# Tuning a nanobody against glutaredoxin

Target, glutaredoxin: MAHVKVYTTPICPYCMQAKTLLKNKGADFEEIGMHDLSPADRQALMQKTNNYRTVPQIFIGDTFVGGFDQLAALEREGKLDAMLAQ

Starting nanobody: EVQLLESGGGEVQPGGSLRLSCAASGFTFIVWQESWYRQAPGKQREWVSVIGRSGKIWYAESVKGRFTISRDNAKNTLYLQMSSLRAEDTAVYYCVREAVRESPRELELFDYWGQGTLVTVKP

Structure prediction before any mutation:
Amino acid sequence: MAHVKVYTTPICPYCMQAKTLLKNKGADFEEIGMHDLSPADRQALMQKTNNYRTVPQIFIGDTFVGGFDQLAALEREGKLDAMLAQ
Amino acid sequence: EVQLLESGGGEVQPGGSLRLSCAASGFTFIVWQESWYRQAPGKQREWVSVIGRSGKIWYAESVKGRFTISRDNAKNTLYLQMSSLRAEDTAVYYCVREAVRESPRELELFDYWGQGTLVTVKP
């Protein structure tokens, strides 16, 4: 199973929806608060996401998926289970 | 309107001290990190110190032990106490706030930068 990371902020309805979707798929995930990132980790995140400007920011393994809309689109397209199984 | 106003820059001898201040006003969103950056002539902008919403503090290795970041929440003001200054500390210093803003379908991340205050450490 791929390691899933969800980067969040303290008040984020779409982060809650992303977590709910992942839980409904039976996926475990690590929630990482943007406010708890060191400057080095923040810089690395910005590089990996090409300065993605919204939350949540979701990784499945090493793949940056995007936010909730992108995660939900993968589920609608029937692709999310295969990505999580990796 | 959101404003960040730096002050406290100037000229100082090597080994001297300065205290930078950054007063913020007009913020209506969640600020989750505050920081100081600097840019020396001909160099890339670099972070100097960060204080997170949780109170976690980070310093760049080049300033550890010499600089102290602090915040007065009642005054909505961020500080940088600079000590044991060296010629390589000469730069324009910027305060930065990182925040989230609601938009119709998402929470948008953004940062605000002050205009900068020049610190010159004489050779």

The site spans target residues T9–Y14, M34–P39, R42, Y52–V55 and Q57. The binder's CDR1 and CDR2 mainly face M34–P39, while CDR3 reaches C12, Y14 and R53–V55. Numbering is sequential along each chain.

All structures and binding effects here are computed, not measured.

## 1. R105L

Is the R105L variant predicted to bind more tightly or more loosely than the starting design?

Neither; about as well. In CDR3, R105 touches target Y14 and hydrogen-bonds to it through the backbone. Leucine makes no lasting contact, suggesting these interactions are dispensable. The starting design stays.

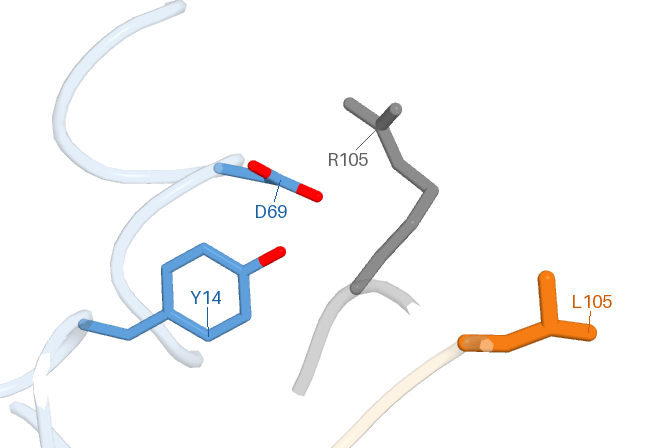
R105L near target Y14 and D69, with the old side chain gray, the new one orange and target residues blue. These views use one predicted model apiece and draw its polar contacts as dashes; the text goes by what most predictions agree on, which may be fewer bonds.

## 2. V50F/W58L/L107I

Does V50F/W58L/L107I bring a predicted gain in affinity?

No, it reduces it. CDR2's V50 and W58 meet target P39, with W58 also covering D36–S38, while CDR3's L107 lies against target C12 and V55. The variant cannot be placed reliably, and no single swap can be blamed. All are dropped.

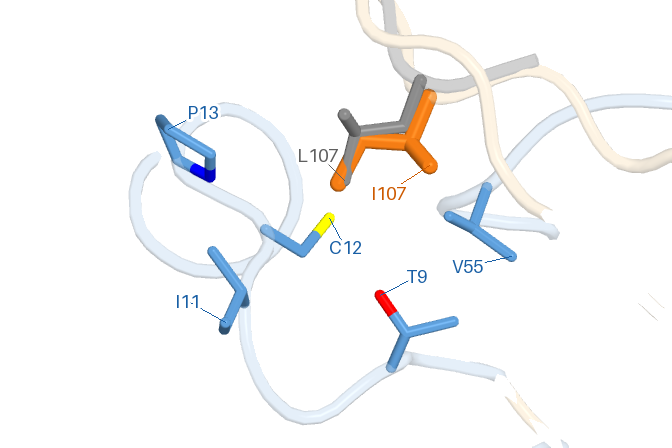
L107I near target C12, P13 and V55.

## 3. S54H

Is computed affinity lower or higher after S54H?

Essentially the same. CDR2's S54 grazes target D36, whereas histidine rests on target H35. Binder R53 gains contact with target P10, but binder Q33 loses its hydrogen bond to target L37. These changes may cancel, and serine stays.

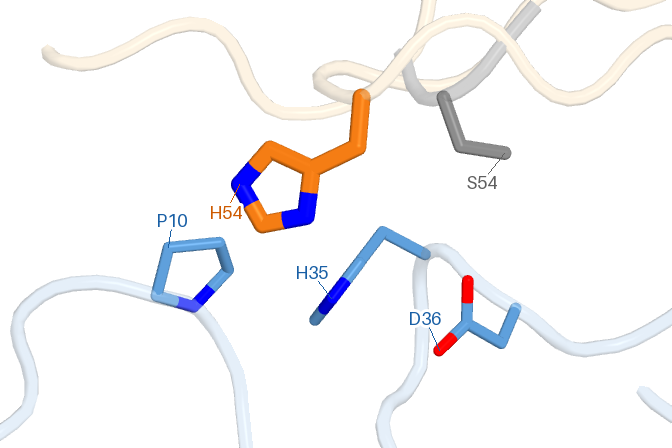
S54H near target P10, H35 and D36.

## 4. V50M/E106L/L109N

V50M/E106L/L109N: good idea or bad idea for binding?

Bad idea; predicted binding drops. Binder V50 touches target P39, and CDR3's E106 touches target Y14 and T54. Nearby, binder L109 nestles among target M34, R53 and V55. Asparagine may be too polar there, but without a dependable pose the cause is unresolved. None is kept.

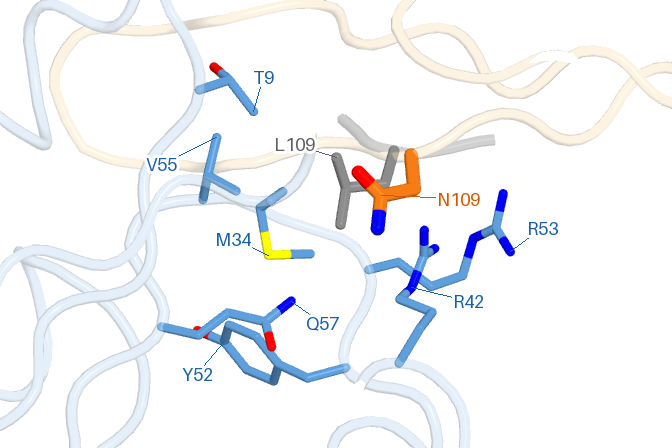
L109N laid onto the earlier design's pose, near target M34, R53 and V55.

## 5. E106R

Is the E106R variant expected to bind more tightly or more loosely than the best design so far?

More tightly. Arginine keeps glutamate's contact with target T54 and gives up Y14, which does not explain the gain. Removing a negative charge near target D69 may help. E106R is carried forward.

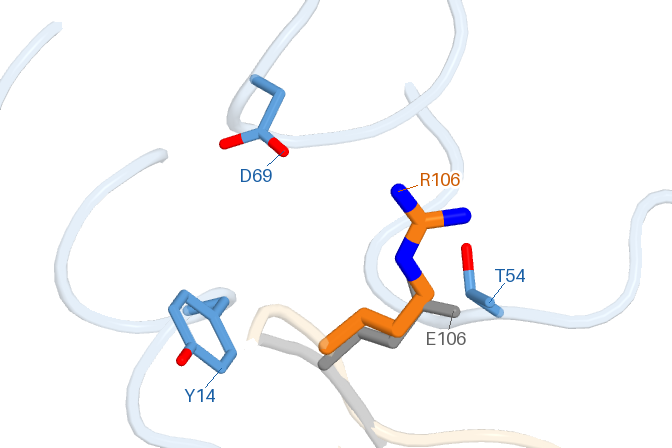
E106R near target Y14, T54 and D69.

## 6. Q33S/W58I/L109Y

Does Q33S/W58I/L109Y improve predicted affinity?

No, it reduces it sharply. CDR1's Q33 only brushes target M34, H35 and L37, but binder W58 covers target D36–P39 and binder L109 fits against target M34, R53 and V55. Shrinking one and enlarging the other could spoil both patches, though the variant's placement is uncertain. It is discarded.

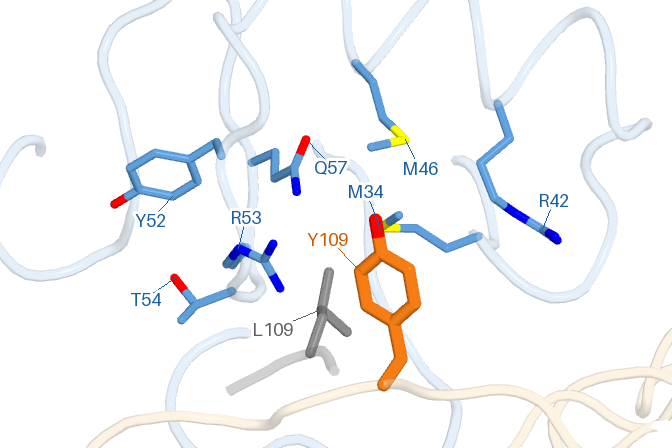
L109Y near target M34, R42 and R53.

## 7. L109V

Is modelled affinity lower or higher after L109V?

Lower. Valine preserves the backbone hydrogen bonds and contact with target R53 but loses M34 and V55. It is probably too short to reach these hydrophobic side chains, so leucine stays.

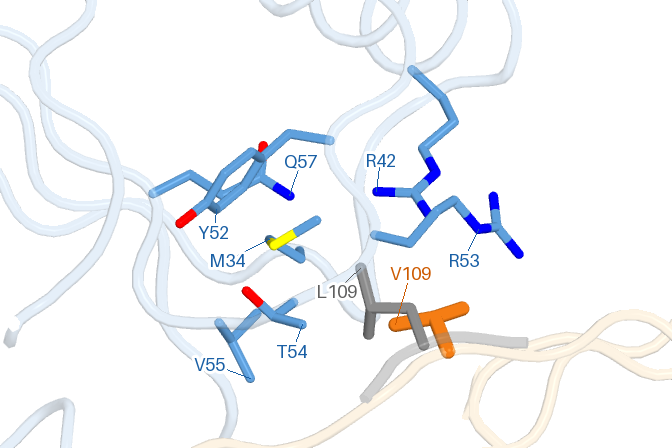
L109V near target M34, R53 and V55.

## 8. R106Y/L109D/F110H

Is R106Y/L109D/F110H a good or bad idea for binding?

Bad; predicted binding falls steeply. In CDR3, R106 touches target T54 and F110 skims target R53. Aspartate puts a charge where L109 meets the target's nonpolar M34 and V55. That is plausibly costly, but the swap is not isolated and no reliable pose emerges. All are dropped.

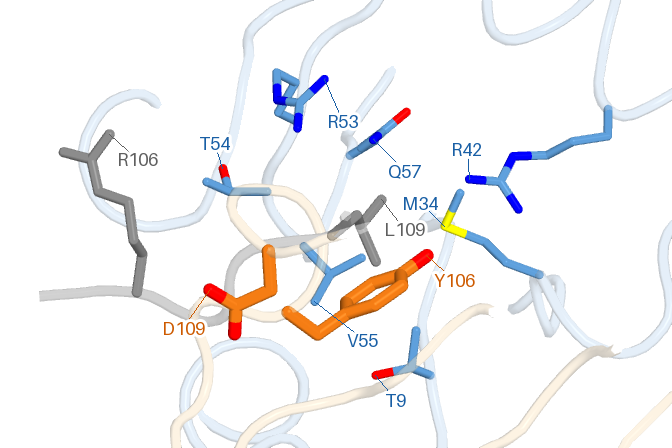
L109D and R106Y laid onto the earlier design's pose, near target M34, R53, T54 and V55.

## 9. W58T/R105L/L107Q

Is W58T/R105L/L107Q predicted to tighten or loosen binding?

Loosen it, greatly. Beforehand, binder W58 covers target D36–P39, R105 forms a salt bridge with target D69, and L107 touches target C12 and V55. Polar replacements at 58 and 107 may weaken packing, although the new contacts cannot be established. None is kept.

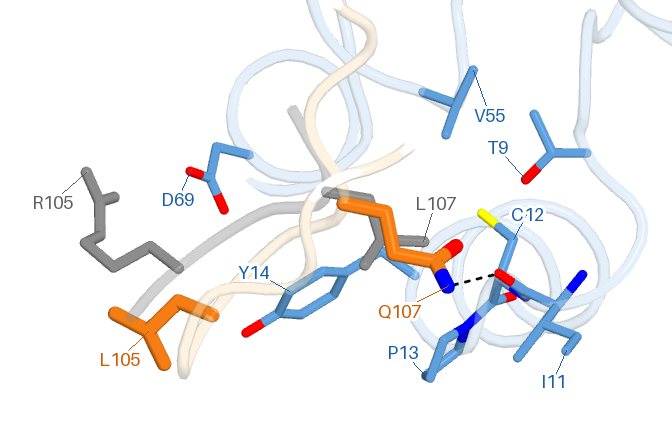
L107Q and R105L near target C12, Y14, V55 and D69.

## 10. W32L

Is W32L a gain-of-affinity swap?

Yes, predicted affinity improves greatly. In CDR1, leucine retains tryptophan's contacts with target T9 and H35 but not M34. Binder Q33 now rests against target H35 and hydrogen-bonds to its backbone, while binder R105 loses its salt bridge to target D69. The smaller side chain may let CDR1 settle around H35. W32L is carried forward with E106R.

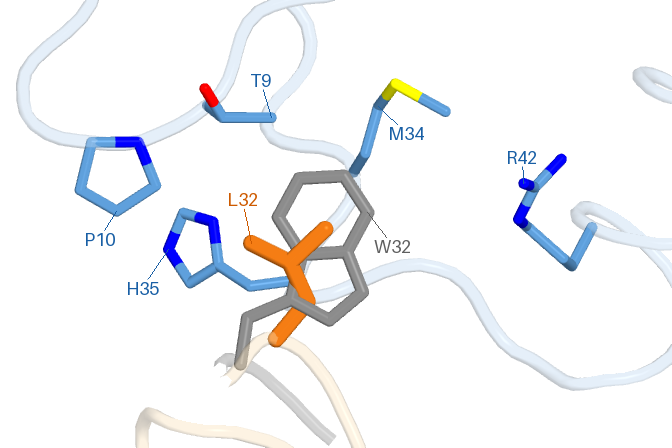
W32L near target T9, M34 and H35.

## 11. I30V/V50T/R106N

Is computed affinity lower or higher after I30V/V50T/R106N?

Neither; essentially the same. In CDR1, valine keeps isoleucine's contacts with target P10 and I11. Binder T50 now only grazes target P39, while N106 adds target Y14 to its T54 contact and binder R53 reaches target P10. These small changes may balance, and they are not kept.

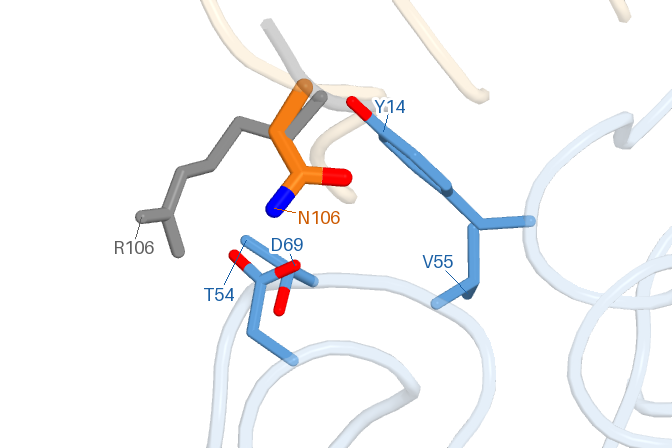
R106N near target Y14 and T54.

## 12. L109F

L109F: good idea or bad idea for binding?

Bad idea; predicted binding drops. Phenylalanine keeps leucine's contacts and adds target T54, which binder E108 also gains, but binder V100 loses target T9. The larger ring may nudge CDR3 out of place. Leucine stays.

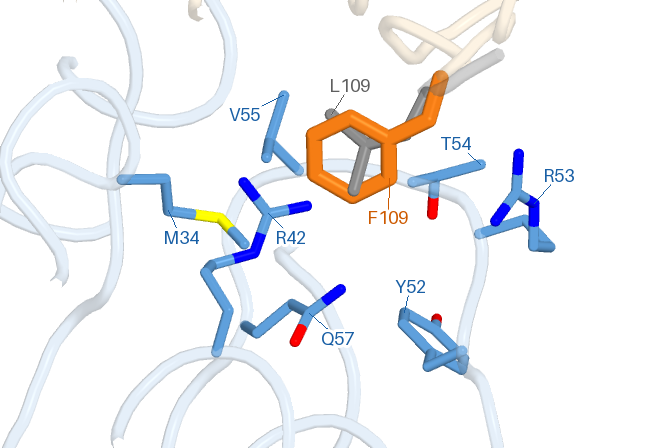
L109F near target M34, R53, T54 and V55.

## 13. Q33Y/S54T/S103V

Is the Q33Y/S54T/S103V variant expected to bind more tightly or more loosely than the best design so far?

About as well. Tyrosine hydrogen-bonds to the target backbone at M34, D36 and L37 rather than H35 and L37, and leans on M34, H35 and R42. Binder T54 keeps serine's hydrogen bond to target D36, and CDR3's V103 newly brushes target Y14. However, binder K56 and W58 lose contact with D36, perhaps offsetting the gains. None is kept.

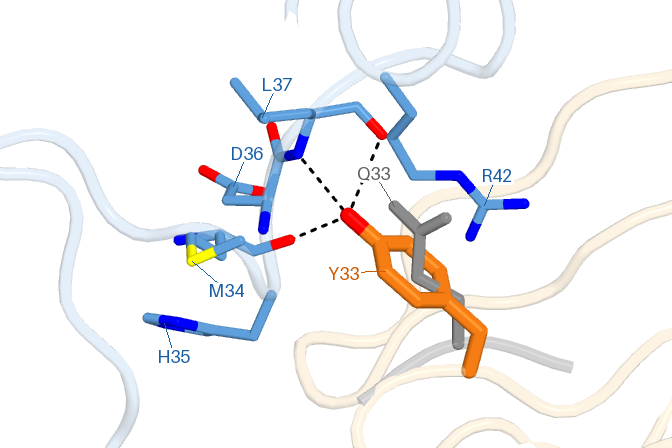
Q33Y near target M34–L37 and R42.

## 14. L109W

Does L109W raise predicted affinity?

No, it lowers it. Tryptophan keeps target M34 and reaches R42 and M46, while binder E98 gains packing against R42. But packing with target R53 and V55 is lost, along with a hydrogen bond to R53. The ring seems too bulky for leucine's niche, and the swap is dropped.

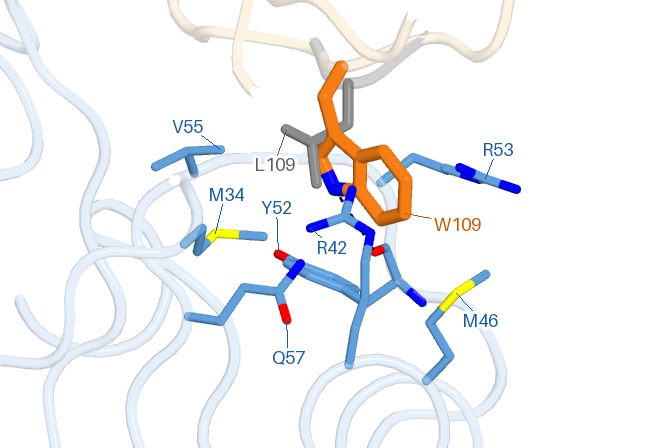
L109W near target M34, R42, M46 and R53.

## 15. R105Y/L107Y/F110V

Is modelled affinity lower or higher after R105Y/L107Y/F110V?

Higher. Binder Y107 keeps target C12 and the backbone hydrogen bond with V55, trading packing against V55 for P13 and Y14. Binder position 105 still hydrogen-bonds to target Y14, and 110 still skims target R53. Aromatic rings sit well against proline and tyrosine, a possible explanation, though the swaps come together. All three are carried forward.

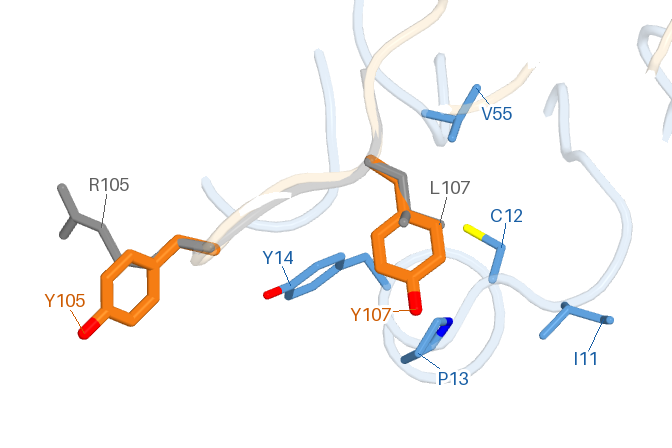
L107Y and R105Y near target C12, P13, Y14 and V55.

## 16. Y107V

Is Y107V a good or bad idea for binding?

Bad; computed affinity falls. Valine touches target C12 and V55 and keeps the backbone hydrogen bond, but loses P13 and Y14. This single swap suggests that the ring's reach matters. Tyrosine stays.

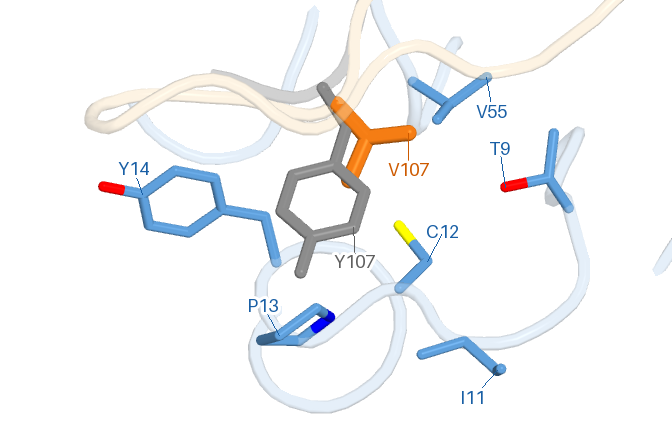
Y107V near target C12, P13, Y14 and V55.

## 17. Q33E/V100A/Y107V

Is Q33E/V100A/Y107V predicted to tighten or loosen binding?

Loosen it, by a wide margin. Binder V107 again loses target P13 and Y14, and E33 forfeits glutamine's hold on target H35 and L37, perhaps because glutamate cannot donate hydrogen bonds. CDR3's A100 still touches target T9, but binder K56 and L109 lose target D36 and M34, respectively. The extra cost beyond Y107V cannot be divided between Q33E and V100A. None is kept.

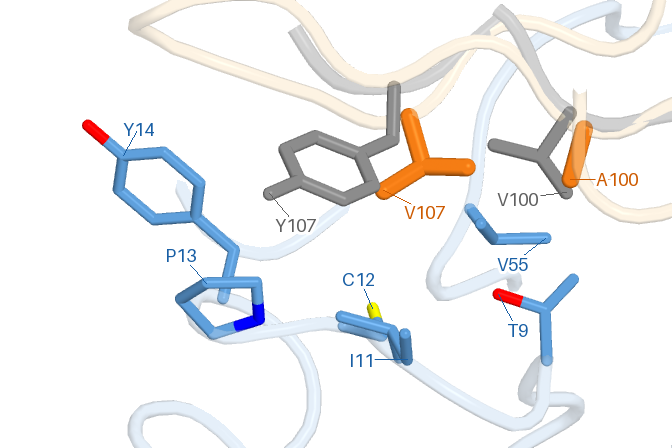
Y107V and V100A near target T9, P13, Y14 and V55.

## What this target wants

The best design overall carries W32L/R105Y/E106R/L107Y/F110V and is predicted to bind far better than the start.

Final sequence: EVQLLESGGGEVQPGGSLRLSCAASGFTFIVLQESWYRQAPGKQREWVSVIGRSGKIWYAESVKGRFTISRDNAKNTLYLQMSSLRAEDTAVYYCVREAVRESPYRYELVDYWGQGTLVTVKP

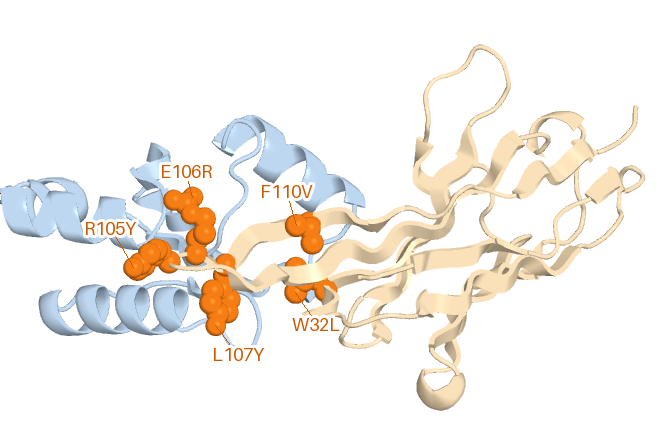
The final complex, with the target pale blue, the binder pale orange and side chains that differ from the start as orange spheres.

The predictions favor a CDR3 whose backbone pairs with target V55 and R53 through positions 107 and 109. They prefer tyrosine at 107, against target C12–Y14, and leucine at 109, between target M34 and V55. Arginine beats glutamate at binder position 106, while 105 appears tolerant.

In CDR1, they favor leucine over tryptophan at 32, and apparently a hydrogen-bond donor at 33 facing the target backbone. In CDR2, position 54 tolerates change, while W58 over target D36–P39 seems worth keeping, though it is only ever replaced alongside other swaps.

For predicted affinity, avoid valine at 107 and either valine or bulky aromatics at 109. Combined swaps also argue, less directly, against polar residues at 109, glutamate at 33 and smaller side chains at 58.